Engineer: The target is a Trm112 family protein: MNSELLEIICCPETKQELLLAERDVVRKINRSIRDGAIKNRGGETVKERIDGGLIRKDGTVLYPIRKDIPILLIDESIKL

The starting nanobody, numbered sequentially along its chain, is: QVQLQESGGGLVQAGGSLRLSCAASGSISSENPMGWYRQAPGKEREFVATIRRFDITNYADSVKGRFTISRDNAKNTVYLQMNSLKPEDTAVYYCAVAPWPDSPRDEENAYWGQGTQVTVSS

Co-folded model of the target and the binder:
Amino acid sequence: MNSELLEIICCPETKQELLLAERDVVRKINRSIRDGAIKNRGGETVKERIDGGLIRKDGTVLYPIRKDIPILLIDESIKL
Amino acid sequence: QVQLQESGGGLVQAGGSLRLSCAASGSISSENPMGWYRQAPGKEREFVATIRRFDITNYADSVKGRFTISRDNAKNTVYLQMNSLKPEDTAVYYCAVAPWPDSPRDEENAYWGQGTQVTVSS
Repeated sequence: MNSELLEIICCPETKQELLLAERDVVRKINRSIRDGAIKNRGGETVKERIDGGLIRKDGTVLYPIRKDIPILLIDESIKL
Repeated sequence: QVQLQESGGGLVQAGGSLRLSCAASGSISSENPMGWYRQAPGKEREFVATIRRFDITNYADSVKGRFTISRDNAKNTVYLQMNSLKPEDTAVYYCAVAPWPDSPRDEENAYWGQGTQVTVSS
């Protein structure tokens, strides 16, 4: 995920700035995904690991990144 | 039911430090957002800091770089380390815990402590 793209993308719900999640956060999320302990905001259990994440500036929502593609869909996002 | 026990408030000179603690009992875990809010006399309660799932933290701009929120999940205790204190940090500090991890408005449905006074003198 390049830094130039981060400067122009925003939360599709609130238009807030998105920040790249730290590696440690991504690792913790993937552990919870493996354990079947994460549901997205669409109500589905997340079964696929993430390669990264974009956290809304208020800290409350994460949008997954998979294969360098940010998945900017409210229903696919994870409440933090 | 959730009960919150706040401690660590007091009087400190400007530039000093305090560490607030909030022990939570009842049915909560590291999945519940926890946070600190403050209210100065004649002002509305304002957000200070939160710690959420996966230890994600967020801070009000006025305290960023000076305050650090942390959590001991084994004790269900949240801490607020306050450094470089200023007179404008004077307020009653409240601990809050969201009752469920996915609450859409954590502060509106939170369990609240009774507050602890922090007074910063010049």

Analyst: However plausible, the structures and binding effects here are computed, not measured.

Engineer: The first round is Asp55Trp/Ser103Thr. In the binder, CDR2's Asp55 forms a salt bridge with target Lys28, while CDR3's Ser103 has no steady contact. Is predicted binding preserved, improved, or reduced?

Analyst: Reduced, with no reliable pose. Losing the charge pair may be responsible, though the substitutions aren't separated. The starting sequence remains the working design.

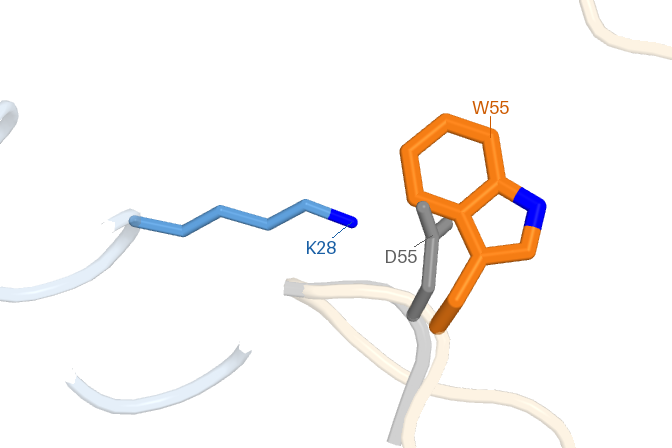
Asp55Trp beside target Lys28, with the old side chain gray, the new one orange and target residues blue. Only one of the repeated predictions is pictured each time, with dashes for its possible hydrogen bonds; a bond that most other predictions lack is treated as absent in the text.

Engineer: In CDR2, Arg52 rests against target Thr60, and Arg53 hydrogen-bonds to the target's Lys79 backbone and touches Leu80. Which direction does predicted affinity move with Arg52Asn/Arg53Pro?

Analyst: Sharply downward, and the placement is uncertain. Both replacements lack arginine's reach and charge, and proline may distort the loop.

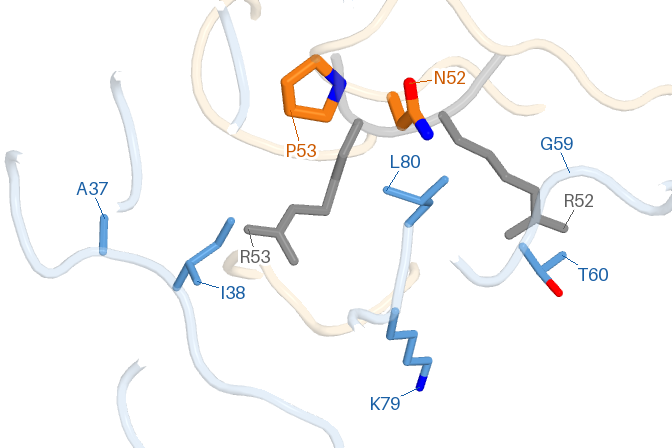
Arg52Asn/Arg53Pro with target Thr60, Lys79 and Leu80.

Engineer: CDR2's Ile56 packs against target Val25, Ile55 and Leu80, while Asn58 hydrogen-bonds to the target backbone at Lys57 and Asp58. Tighter or looser after Ile56Tyr/Asn58Gln?

Analyst: Tighter, in the prediction, so this becomes the working design. Tyr56 keeps those partners and adds target Gly59, while Gln58 bonds only to Lys57. Binder Asp55 now packs against target Lys28, and binder Phe54 leaves target Ser32. The ring may cover the hydrophobic patch better, but either substitution could contribute.

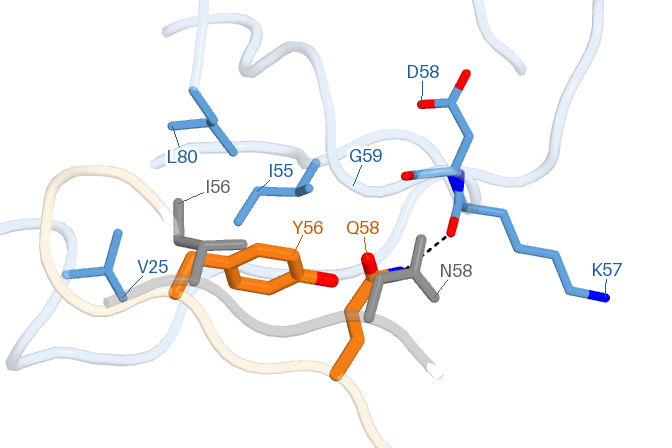
Ile56Tyr/Asn58Gln with target Val25, Ile55, Lys57, Gly59 and Leu80.

Engineer: Arg52 now hydrogen-bonds to the target's Leu80 backbone, and CDR3's Pro101 grazes that leucine. Does Arg52Lys/Pro101Gly preserve, improve, or reduce predicted binding?

Analyst: It roughly preserves it, and the working design stays. Lys52 bonds to the target's Gly59 backbone instead, and Gly101 makes no lasting contact. Another long, positive donor apparently can serve at 52.

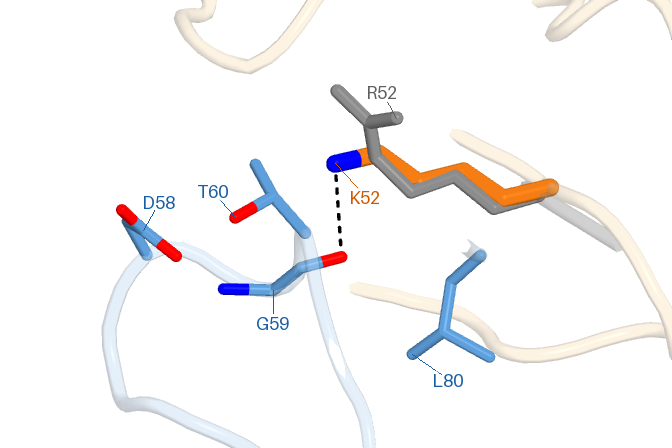
Arg52Lys with target Gly59, Thr60 and Leu80.

Engineer: CDR1's Ile28 and Glu31 have no steady target contacts. Which way does predicted affinity move with Ile28Val/Glu31Asp?

Analyst: Upward, and both join the working design. Neither shorter residue engages the target. Binder Arg52 gains packing against target Gly59, but the contacts don't explain how.

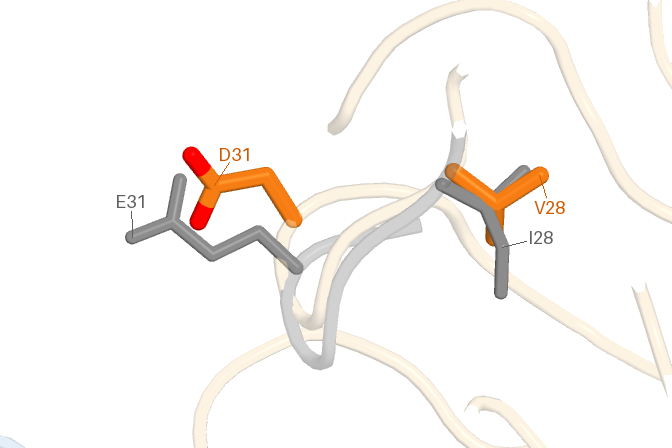
Ile28Val/Glu31Asp, with no target residue close enough to draw.

Engineer: Gln58 bonds to the target's Lys57 backbone, and CDR3's Asp102 lies against target Lys79. Tighter or looser after Gln58Asn/Asp102Tyr?

Analyst: Looser, as modelled. Asn58 merely brushes target Gly59, and Tyr102 finds no steady partner, although binder Trp100 picks up Lys79. The shorter amide may no longer reach Lys57 in this pose.

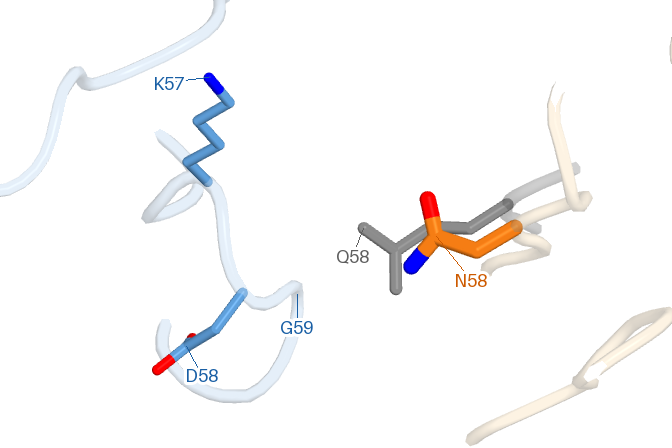
Gln58Asn with target Lys57, Asp58 and Gly59.

Engineer: Arg52 touches target Gly59, Thr60 and Leu80, and the two arginines bond to the Leu80 and Lys79 backbones. Is predicted binding preserved, improved, or reduced following Arg52Ala/Arg53Lys?

Analyst: Greatly reduced, without a trustworthy pose. Alanine has no side-chain donor and little packing surface, which could outweigh keeping the charge at 53.

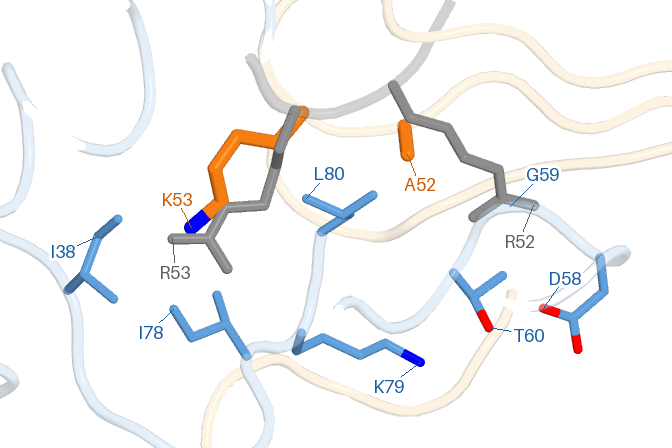
Arg52Ala/Arg53Lys with target Gly59, Thr60, Lys79 and Leu80.

Engineer: Arg53 holds target Lys79 and Leu80, while Tyr56 covers target Val25, Ile55, Gly59 and Leu80. Where does predicted affinity go with Arg53Glu/Tyr56Asn?

Analyst: Far downward, with no dependable pose. Glutamate cannot donate arginine's hydrogen bond, and a small polar asparagine probably suits the hydrophobic patch poorly.

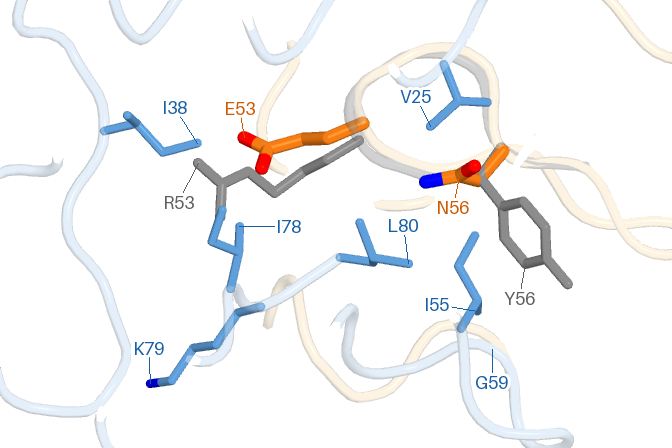
Arg53Glu/Tyr56Asn laid onto the earlier design's pose, with target Val25, Ile55, Lys79 and Leu80.

Engineer: Arg52Thr/Arg53Met replaces the arginines bonded to the target's Leu80 and Lys79 backbones. Tighter or looser?

Analyst: Much looser in the prediction, and no clear pose emerges. Threonine is short and methionine has no side-chain donor, so both bonds are plausibly lost.

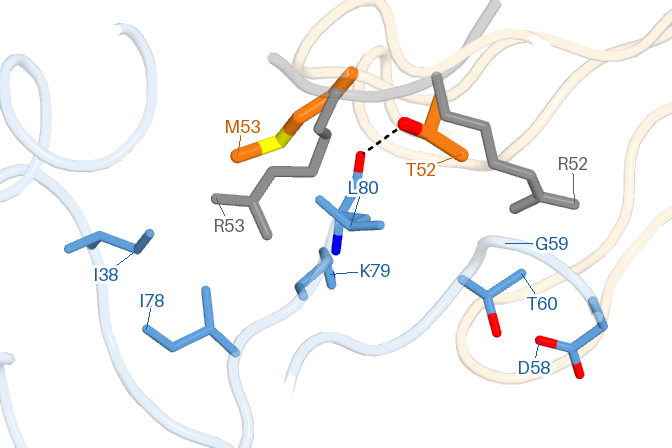
Arg52Thr/Arg53Met with target Gly59, Thr60, Lys79 and Leu80.

Engineer: In CDR3, Pro99 has no steady contact, and Asp102 touches target Lys79. Is predicted binding preserved, improved, or reduced following Pro99Lys/Asp102Gly?

Analyst: Improved, giving a new working design. Lys99 stays unengaged, but Gly102 forms a backbone-to-backbone hydrogen bond with target Leu80. Glycine may let the loop approach closely, and removing proline could help it bend.

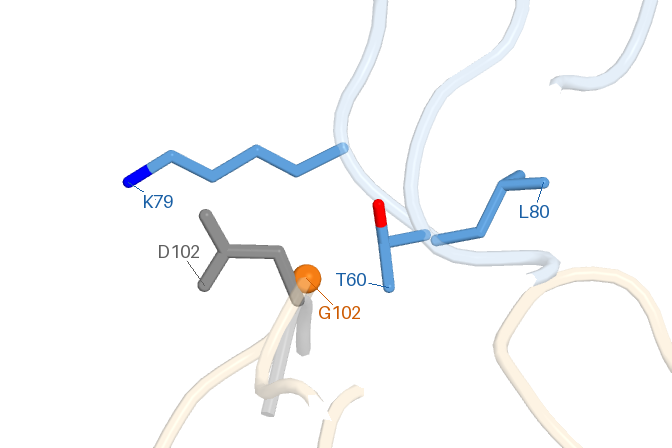
Asp102Gly with target Thr60, Lys79 and Leu80.

Engineer: Arg53 contacts target Lys79 and Leu80, and Gln58 bonds to target Lys57. Which direction does predicted affinity take with Arg53Gln/Gln58Asn?

Analyst: Downward. Gln53 keeps both the backbone bond and the packing, but Asn58 loses steady contact. That points toward position 58, though the missing charge at 53 may also matter.

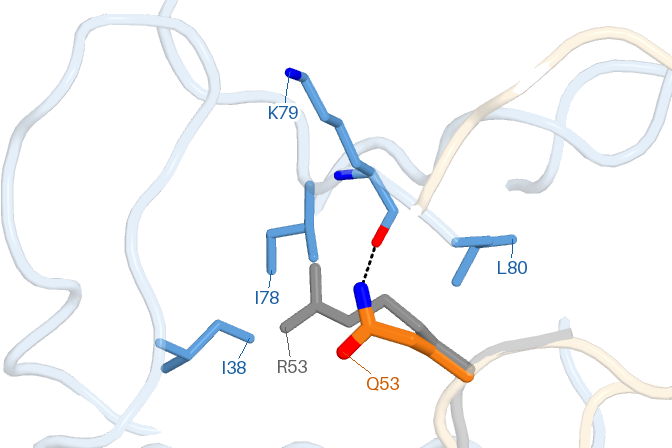
Arg53Gln with target Ile38, Ile78, Lys79 and Leu80.

Engineer: CDR1's Pro33 skims target Leu80, and Gly102 bonds to that leucine's backbone. Tighter or looser after Pro33Ile/Gly102Leu?

Analyst: Predicted to be much looser. Neither new residue holds a contact, and binder Arg52 loses target Thr60 and Leu80. Binder Trp100 gains Lys79 packing and a Leu80 backbone bond, apparently without compensating. The added bulk may rearrange the loops.

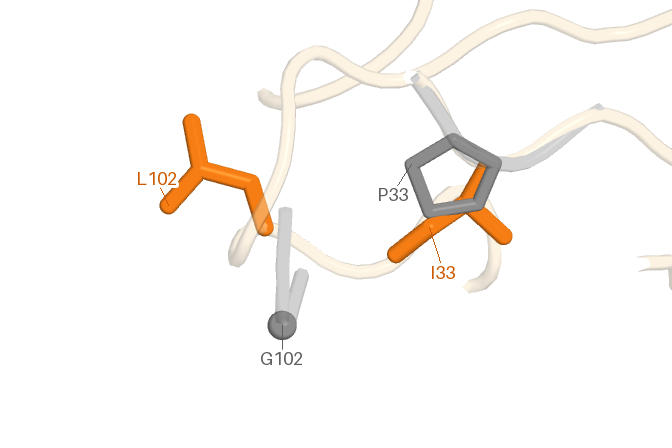
Pro33Ile/Gly102Leu, with the old binder laid onto the new pose and no target residue close enough to draw.

Engineer: Arg53 meets target Lys79 and Leu80, while Tyr56 now covers target Val25, Ile55 and Gly59. Does Arg53Leu/Tyr56Leu preserve, improve, or reduce predicted binding?

Analyst: It reduces it sharply, leaving the pose unresolved. Leu53's side chain cannot hydrogen-bond, and Leu56 may cover less of the patch than the ring does.

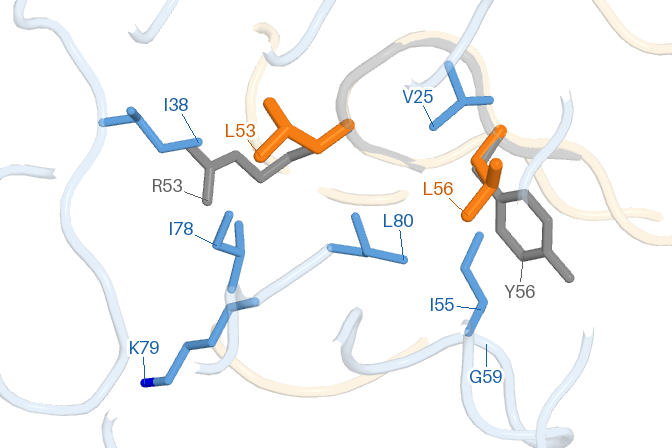
Arg53Leu/Tyr56Leu laid onto the earlier design's pose, with target Val25, Ile55, Lys79 and Leu80.

Engineer: Tyr56 sits on that same patch, and Pro101 lightly touches target Lys79 and Leu80. Which way does predicted affinity move with Tyr56Arg/Pro101Val?

Analyst: Steeply downward. Arg56 reaches target Val25, Ile55 and Leu80 but not Gly59, and Val101 packs against Lys79. Placing a charge among hydrophobic side chains is probably costly, even with contacts retained.

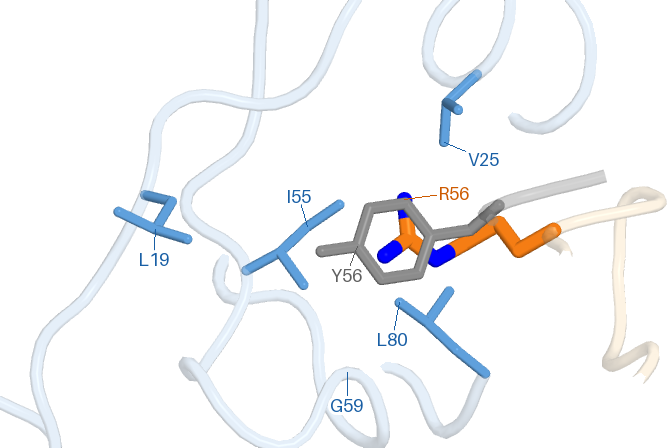
Tyr56Arg with target Leu19, Val25, Ile55, Gly59 and Leu80.

Engineer: CDR2's Phe54 nestles against target Lys28, Ile29, Ile38 and Leu80, and Gly102 has its Leu80 backbone bond. Tighter or looser after Phe54Trp/Gly102Pro?

Analyst: Far looser, by prediction. Trp54 adds target Ile78 and Ser32, hydrogen-bonding to the serine, and binder Trp100 gains Lys79 and Leu80. However, Pro102 loses contact, binder Arg52 leaves target Thr60, and binder Asp55 stops packing against Lys28. Proline lacks a backbone NH and stiffens the loop, which may prevent glycine's bond.

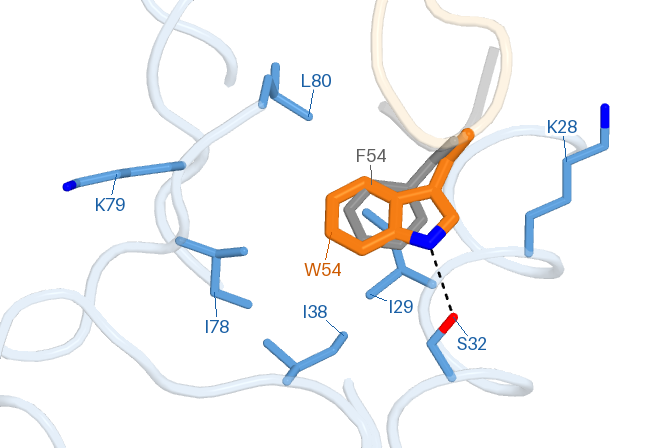
Phe54Trp with target Lys28, Ile29, Ser32, Ile38, Ile78 and Leu80.

Engineer: Arg52 contacts target Gly59, Thr60 and Leu80, and Phe54 has the same partners as before. Is predicted binding preserved, improved, or reduced following Arg52Tyr/Phe54Trp?

Analyst: Greatly reduced. Tyr52 bonds to the target's Asp58 backbone and touches Gly59, giving up Thr60 and Leu80. Trp54 again gains Ser32 and Ile78. Elsewhere in the binder, Asp55 loses its Lys28 packing, Tyr56 loses Val25, and Gly102 loses its bond. The bulky rings may push their neighbours out of place.

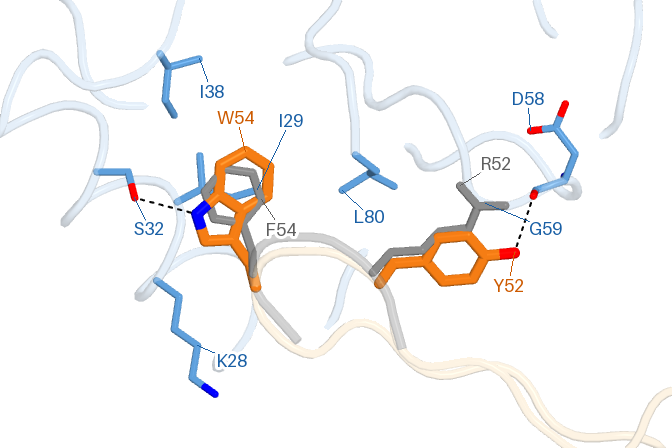
Arg52Tyr/Phe54Trp with target Lys28, Ser32, Ile38, Asp58, Gly59 and Leu80.

Engineer: Which design comes out best overall?

Analyst: The working design carrying Ile28Val/Glu31Asp/Ile56Tyr/Asn58Gln/Pro99Lys/Asp102Gly. It is predicted to bind far better than the start, with a confidently modelled interface. Its sequence is: QVQLQESGGGLVQAGGSLRLSCAASGSVSSDNPMGWYRQAPGKEREFVATIRRFDYTQYADSVKGRFTISRDNAKNTVYLQMNSLKPEDTAVYYCAVAKWPGSPRDEENAYWGQGTQVTVSS

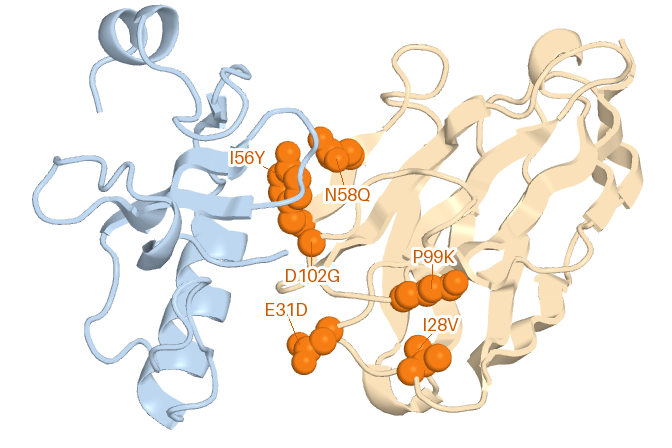
The final complex, with the target pale blue, the binder pale orange and side chains that differ from the start as orange spheres.

Engineer: What does this target want from a binder?

Analyst: The predictions favor a CDR2 that combines backbone hydrogen bonds with hydrophobic packing around target Leu80. They favor long, positive donors at binder positions 52 and 53, arginine at both, though lysine seems tolerated at 52. Phe54 fits against target Ile29 and Ile38, Asp55 pairs with target Lys28, Tyr56 covers target Val25 and Ile55, and Gln58 reaches the target's Lys57 backbone. In CDR3, Gly102 adds a backbone bond to Leu80.

They argue against replacing both arginines, dropping the acid at 55, small polar or charged residues at 56, and bulk or proline at 102. Tryptophan at 54 fares poorly in both pairings despite its extra contacts. Because every substitution comes paired, these preferences for individual positions remain inferences.